Scientist: How does a small helical binder grip a site that mixes oily and aromatic side chains with charges of both signs? The target is a bacterial VOC domain-containing protein, and the binder has 70 residues.

The target sequence is: MDVQAYVACTTKNSESARRSLPETSNQSFNCSESIQMKVIHLAIATNEIEKSVRDYTERLGVEQSIVVPDEYALWRTEQINLSIRQDASCNPGELRHLGFEDSNAKAFTASKDVNGILWESFNAEQQAEEINKAWPNANYQPSEAG

The starting binder is: MSEEEKEEKVEKLLKKFDKEELKDFFNENPEAIMEMLEYIQYYIENKPLSEEDKEKLEEIMNFIRKEFLV

Structure prediction before any mutation:
């Protein structure tokens, strides 16, 4: 894991704001809270969920955020929110929907794009809430993305 | 959807839960997915229902979540 460090990054405060206030020079002070991150959500269907869980865990290099045996799995990384759903009648790998995990989402929403693809928008807690409503024994609480 | 349209849909689903018809409806009206989940929950909490009908609506909400969300 990399650290990191030089956050001197400094993109921090705008220069005009700093001119009128005492300087706060610190590393990412407030920087991470003002940076808004959207992570693409990809949801696919599989008829081989146990094999898929092993394959995608290896490909993504992180552990699953939640596995619902025989039904569902989710990985959350800094780059992708990938979910898979067991569906015996699917064409394996078919797209169920796209979306964004967006820390600023106000509500879980869904809409259709011009090509008929469903897009969802949610924050991590909203996604967990819907997972736990669908599978009440999952007891999933999201953590930081891997 | 208007409240009347949502109520009519709930009452139709209680008479017959047709999964394919419901999937077709939400494929044409994806914004209604969350609206109907919210309305079904409101209906369970505010309308007189038998225990059988409550269970049926909970099954319908579960189907919608598993089919379309997350």
């Amino acid at each position: 894991m990399d650290v990191q460090a030089y956050v001197a990054c400094t993109t921090k405060n705008s220069e005009s704001a700093r001119r009128s206030l005492p300087e706060t020079s610190n590393q990412s002070f407030n920087c991470s809270e003002s940076i808004q991150m959207k992570v693409i959500h990809l949801a696919i269907a599989t008829n081989e969920i146990e094999k898929s869980v092993r394959d995608y865990t290896e490909r993504l290099g992180v552990e699953q955020s939640i596995v619902v045996p025989d039904e569902y799995a989710l990985w959350r990384t800094e780059q992708i929110n990938l979910s898979i759903r067991q569906d015996a009648s699917c064409n394996p790998g078919e797209l169920r929907h796209l979306g964004f995990e967006d820390s600023n989402a106000k509500a879980f929403t869904a809409s259709k794009d011009v090509n008929g693809i469903l897009w969802e928008s949610f924050n991590a807690e909203q996604q967990a809430e819907e997972i736990n409503k669908a599978w009440p024994n999952a007891n999933y609480q999201p953590s930081e993305a891997g | 959807m208007s409240e009347e349209e949502k109520e009519e849909k709930v009452e139709k689903l209680l008479k017959k839960f047709d999964k394919e018809e419901l999937k077709d409806f939400f494929n044409e009206n994806p914004e209604a997915i969350m609206e109907m989940l919210e309305y079904i929950q409101y209906y369970i909490e505010n309308k007189p229902l038998s225990e059988e009908d409550k269970e049926k609506l909970e099954e319908i909400m579960n189907f919608i979540r598993k089919e379309f969300l997350v």

Colleague: It has to cover nonpolar surface while giving buried polar groups a partner. All the structures here are computed, as is every verdict on whether binding rises, falls or holds. In the starting model, binder residues 65 to 70, at the end of the fourth helix and in the tail, make most of the contacts, helped by Pro30 and Met34 in the third helix. Each round edits the parent sequence, meaning the best binder so far.

Scientist: What's the likely effect of Arg65 to Asp?

Colleague: Likely a loss in binding. Arg65 forms a salt bridge with the target's Glu130 and rests against its Lys133 and Ala134. Asp keeps only the Ala134 contact and puts a negative charge beside Glu130, probably trading attraction for repulsion.

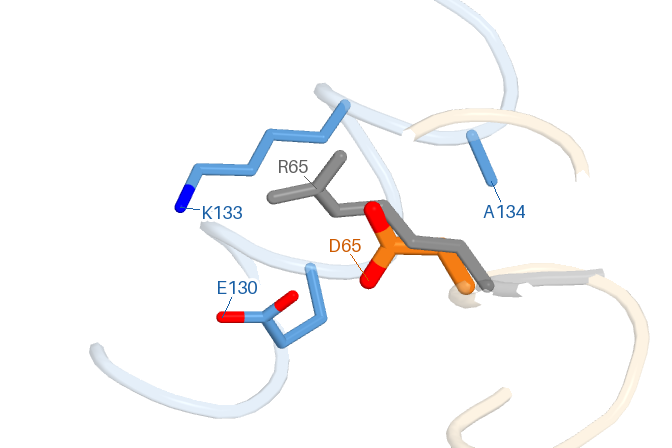
Arg65 to Asp near Glu130, Lys133 and Ala134, with the old side chain gray, the new one orange and target residues blue. In every panel, a dashed line is a polar contact in that particular model; the text follows the consensus of the predictions, so the two can differ.

Scientist: Does the Glu67 to Met variant hold the target more tightly?

Colleague: Seemingly not; its predicted grip stays similar. Both residues hydrogen-bond to the target's Arg96 through the backbone, which may explain why the side chain matters little. The parent sequence stands.

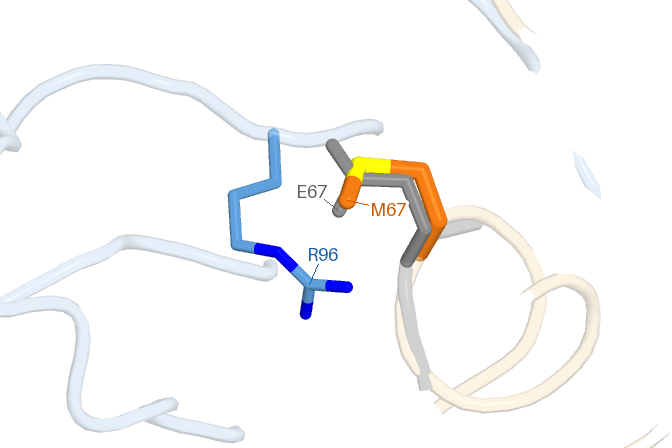
Glu67 to Met, beside the target's Arg96.

Scientist: What is the expected outcome of Asn27 to Leu, in the second helix?

Colleague: Likely improved binding, so Leu27 is carried forward. Either residue only grazes the target's Lys112. However, the binder's Glu28 gains a salt bridge to that lysine, its Pro30 reaches the target's Ala110, and its Val70 reaches Trp135, although two backbone hydrogen bonds go. The benefit may be indirect, through how the helices settle.

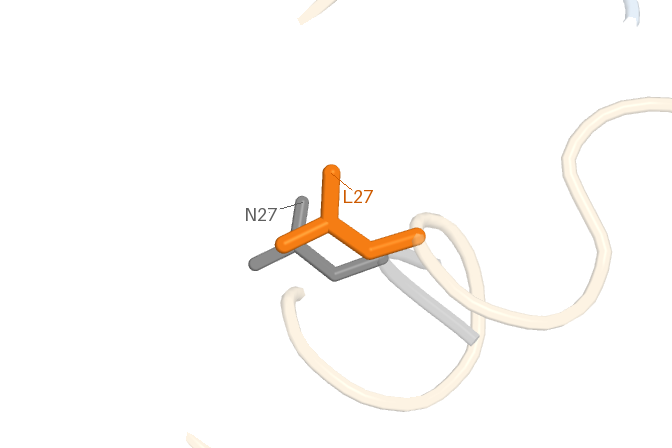
Asn27 to Leu, with no target residue close enough to draw.

Scientist: Does Pro30 to Gln make the binder stick better?

Colleague: No, predicted binding is far worse. Proline sits against the target's Ala110, Ser111 and Lys112. Glutamine gives up Ala110 and touches Leu118 instead. A compact, rigid ring probably suits this strand surface better than a flexible polar chain.

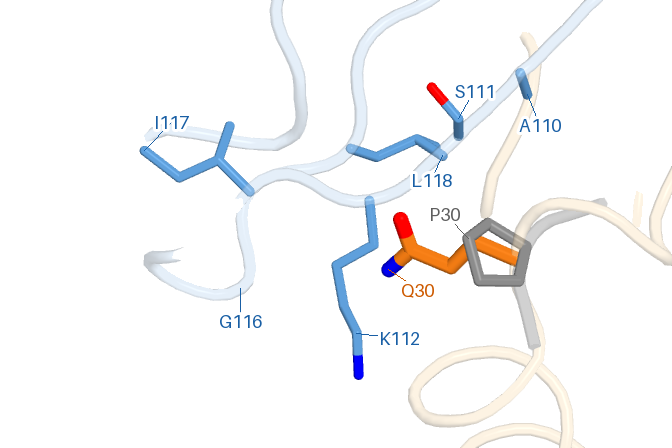
Pro30 to Gln, with target residues including Ala110, Ser111, Lys112 and Leu118.

Scientist: What should we expect from Val70 to Phe, at the binder's tip?

Colleague: Likely a gain, and Phe70 joins the parent sequence. Valine already touches the target's Tyr72, Glu130, Ile131 and Trp135. Phenylalanine keeps those and adds Ala134, while its backbone bonds to Glu120 as well as Tyr72 and Ser83. The larger ring plausibly fills this partly aromatic pocket better.

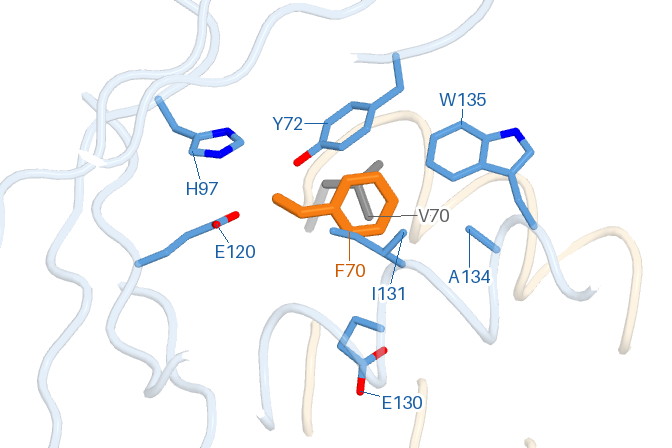
Val70 to Phe, among target residues including Tyr72, Ile131, Ala134 and Trp135.

Scientist: Is the grip tighter with Lys66 to Asn and Phe68 to Lys together?

Colleague: Seemingly not; it is predicted to loosen greatly. In the parent sequence, Lys66 lies against the target's Ala134 and Trp135, with its backbone bonded to Arg85 and Arg96. Phe68 covers the target's Leu118 and bonds to His97 through its backbone. The variant has no reliable docked position. Shortening one side chain and charging the other could each spoil packing, but I can't separate them.

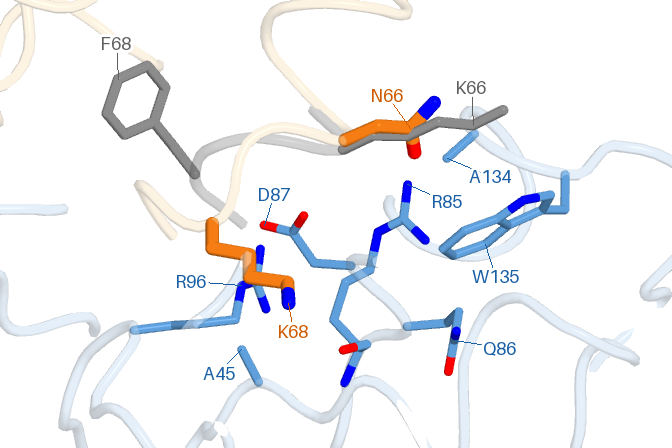
Lys66 to Asn and Phe68 to Lys, laid onto the earlier pose, with target residues including Arg85, Arg96 and Trp135.

Scientist: How does Lys66 to Phe compare with the parent sequence?

Colleague: Likely severely impaired. The ring still touches the target's Ala134 and Trp135, and the backbone bond to Arg96 survives. The hydrogen bond to Arg85, however, gives way to simple packing. Lysine's slender, flexible chain may fit where a rigid ring disturbs the backbone.

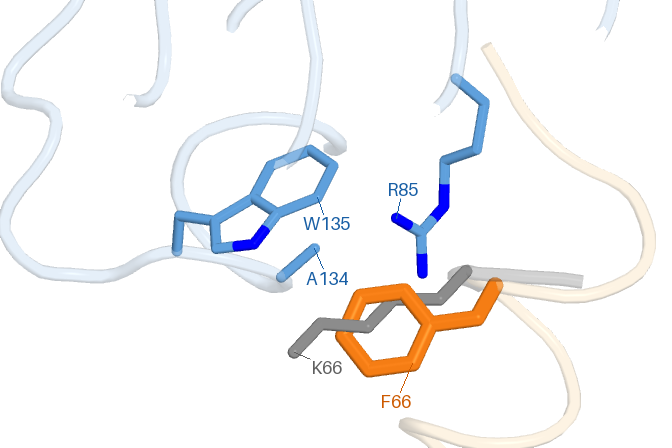
Lys66 to Phe, near the target's Arg85, Ala134 and Trp135.

Scientist: Do Met34 to Tyr and Arg65 to Met together help it stick?

Colleague: No, predicted binding falls sharply. Met34 normally meets the target's Phe108, and Arg65 pairs with its Glu130. The variant cannot be placed with confidence, so its contacts are unknown. Added bulk at 34 and lost charge at 65 are both possible causes.

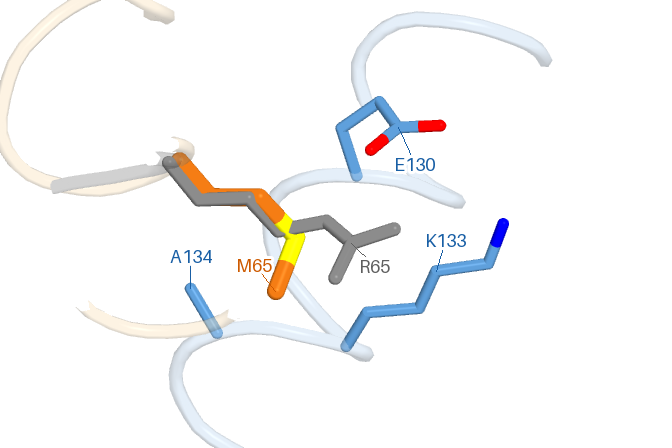
The Arg65 to Met edit, near the target's Glu130, Lys133 and Ala134.

Scientist: What's the likely effect of Phe26 to Leu?

Colleague: Likely no real change, so Phe26 stays. Neither residue makes lasting contact with the target from this spot in the second helix. The binder's Ile33 picks up the target's Leu118, with no evident benefit.

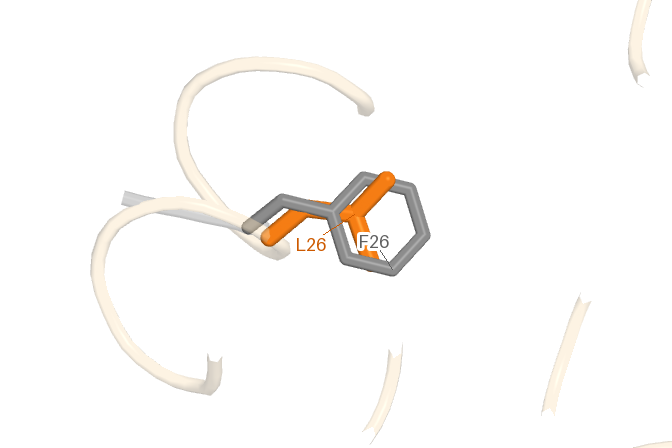
Phe26 to Leu, with no target residue within drawing range.

Scientist: Does Leu69 to Arg with Phe70 to Val give a firmer hold?

Colleague: Seemingly not; the modelled hold is much weaker. Like leucine, Arg69 touches the target's Phe108 and Glu130, and it adds a salt bridge to the latter. But Val70 loses the target's Ala134 and the backbone bonds to Ser83 and Glu120, and the binder's Met34 leaves Phe108. The new charge pair doesn't rescue this combination.

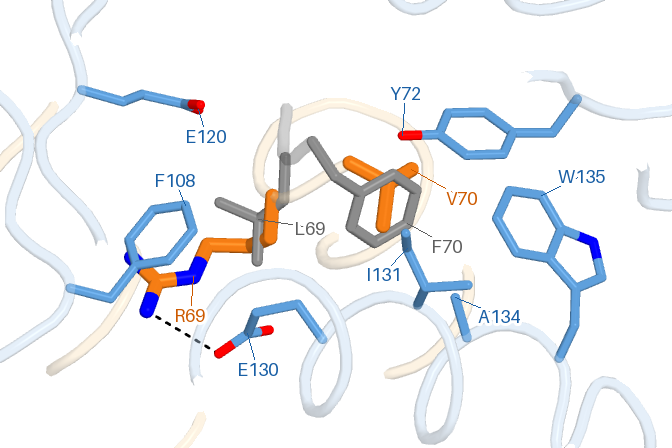
Leu69 to Arg and Phe70 to Val, with target residues including Tyr72, Phe108, Glu130 and Trp135.

Scientist: What is expected of Ile33 to Trp with Glu67 to Gln?

Colleague: Likely far poorer binding. Ile33 brushes the target's Ala110 and Leu118, whereas tryptophan finds no stable contact, and the binder's Glu28 loses its bridge to Lys112. Gln67 keeps the backbone bond to the target's Arg96. Since Met was tolerated at 67, I suspect the bulky tryptophan, though this round doesn't isolate it.

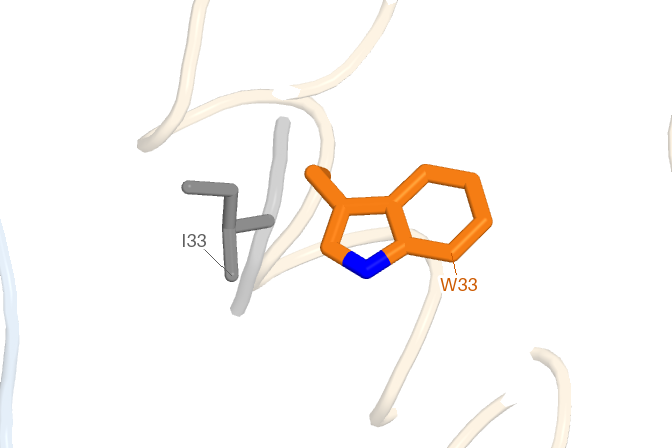
Ile33 to Trp, with the old binder laid onto the new pose and no target residue near enough to draw.

Scientist: Does Leu69 to Ile improve attachment?

Colleague: No, it is predicted to make binding far worse. Both isomers touch the target's Phe108 and Glu130, though the binder's Phe68 loses its backbone bond to His97. Branching nearer the backbone may distort the tail, but the contacts don't fully explain so large a drop.

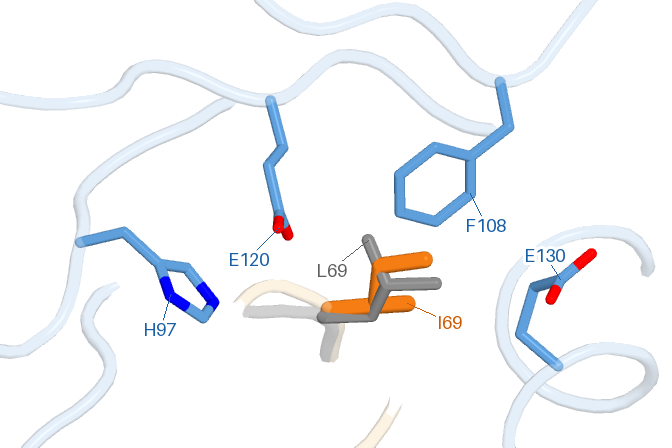
Leu69 to Ile, near the target's His97, Phe108, Glu120 and Glu130.

Scientist: What would Phe70 to Thr do?

Colleague: Likely weaken binding. Threonine still reaches the target's Tyr72, Ile131 and Trp135, but loses packing on Glu130 and Ala134 and the backbone bond to Glu120. New salt bridges from binder residues 66 and 67 don't compensate. As with valine, a small side chain seems to underfill the pocket.

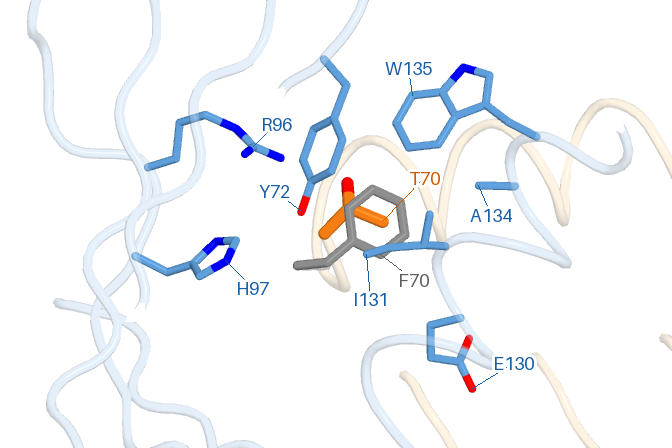
Phe70 to Thr, among target residues including Tyr72, Glu130, Ile131, Ala134 and Trp135.

Scientist: Does the variant with Phe25 to Tyr and Phe68 to Leu hold on more tightly?

Colleague: Seemingly yes, by prediction, and both edits enter the parent sequence. Position 25 has no persistent target contact either way. Leu68 preserves the packing on the target's Leu118 and the backbone bond to His97, so an aromatic ring appears unnecessary there. The binder's Met34 also gains contact with Glu130. Neither edit can be credited alone.

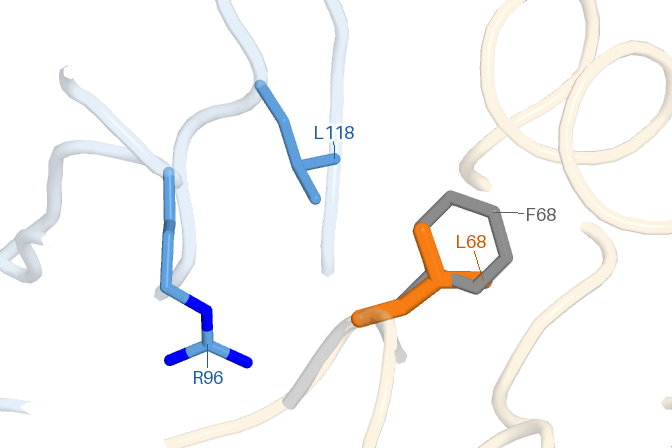
The Phe68 to Leu edit, beside the target's Arg96 and Leu118.

Scientist: How does Leu69 to Arg on its own compare with this parent sequence?

Colleague: Likely badly impaired. The binder shifts, and Arg69 leaves the target's Phe108 and Glu130 for Leu118 and Glu120, with a backbone bond to Arg85. The binder's Pro30 loses Ala110 and Ser111, and its Glu28 loses the bridge to Lys112. Given the isoleucine result too, this spot seems to need leucine's shape as well as its nonpolar character.

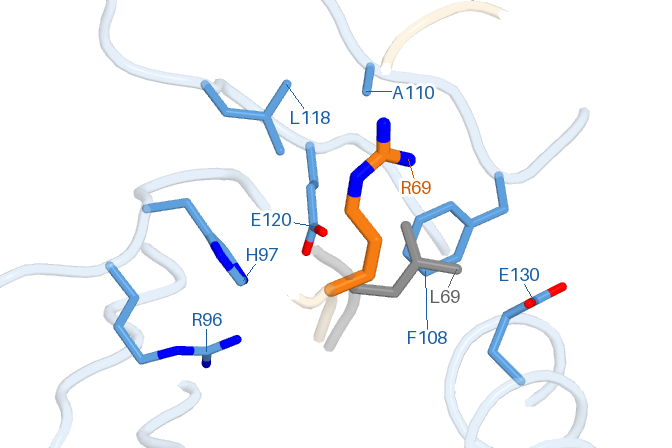
Leu69 to Arg, with target residues including Phe108, Leu118, Glu120 and Glu130.

Scientist: Does Arg65 to Met alone make it stick better?

Colleague: No, predicted binding is worse. Methionine keeps the packing on the target's Lys133 and Ala134 and removes a like charge beside Lys133, but cannot pair with Glu130. Asp also lost that bridge, which suggests it is worth keeping.

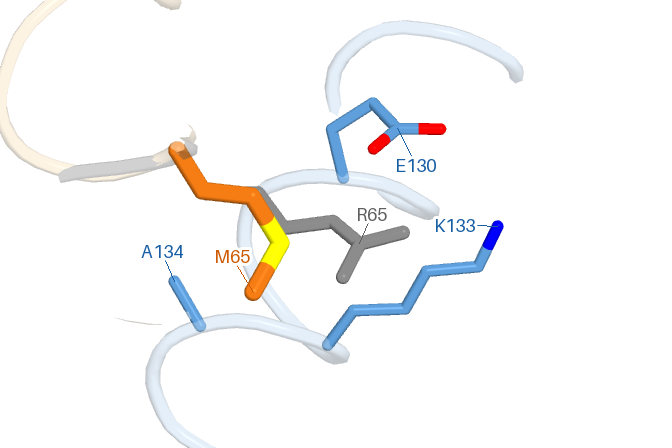
Arg65 to Met, beside the target's Glu130, Lys133 and Ala134.

Scientist: Which design comes out best overall?

Colleague: The one carrying Phe25 to Tyr, Asn27 to Leu, Phe68 to Leu and Val70 to Phe. It is predicted to bind far better than the start, with a confidently modelled interface.

Its sequence is: MSEEEKEEKVEKLLKKFDKEELKDYFLENPEAIMEMLEYIQYYIENKPLSEEDKEKLEEIMNFIRKELLF

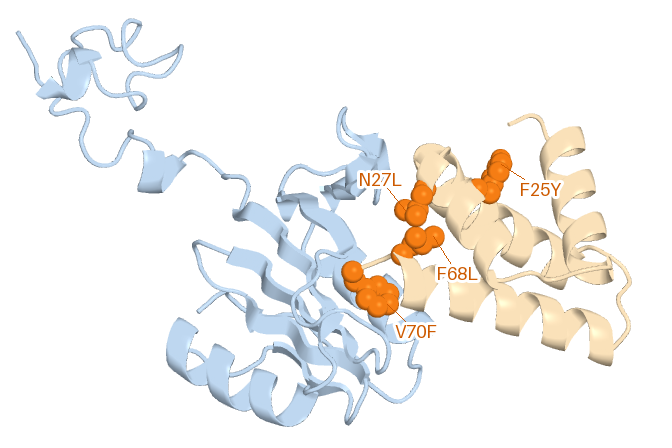
The final complex, with the target pale blue, the binder pale orange and side chains that differ from the start as orange spheres.

Scientist: So what does this target want from a binder?

Colleague: The predictions favor an interface carried by binder residues 65 to 70. They favor Arg65 paired with the target's Glu130, a slender Lys66 along Ala134 and Trp135, and a nonpolar residue at 68 over Leu118. Leu69 belongs against the target's Phe108, and a large ring at 70 among its Tyr72, Ile131 and Trp135. Position 67 seems more forgiving, since it binds through its backbone. Further off, the binder's compact Pro30 sits on the target's strand, its Met34 meets Phe108, and its Glu28 pairs with Lys112, perhaps helped by Leu27.

They argue against removing the positive charge at 65, putting a ring at 66, swapping Pro30 for Gln or Leu69 for Ile or Arg, and shrinking 70. Extra bulk at 33 or 34 is suspect, though it appears only in paired edits.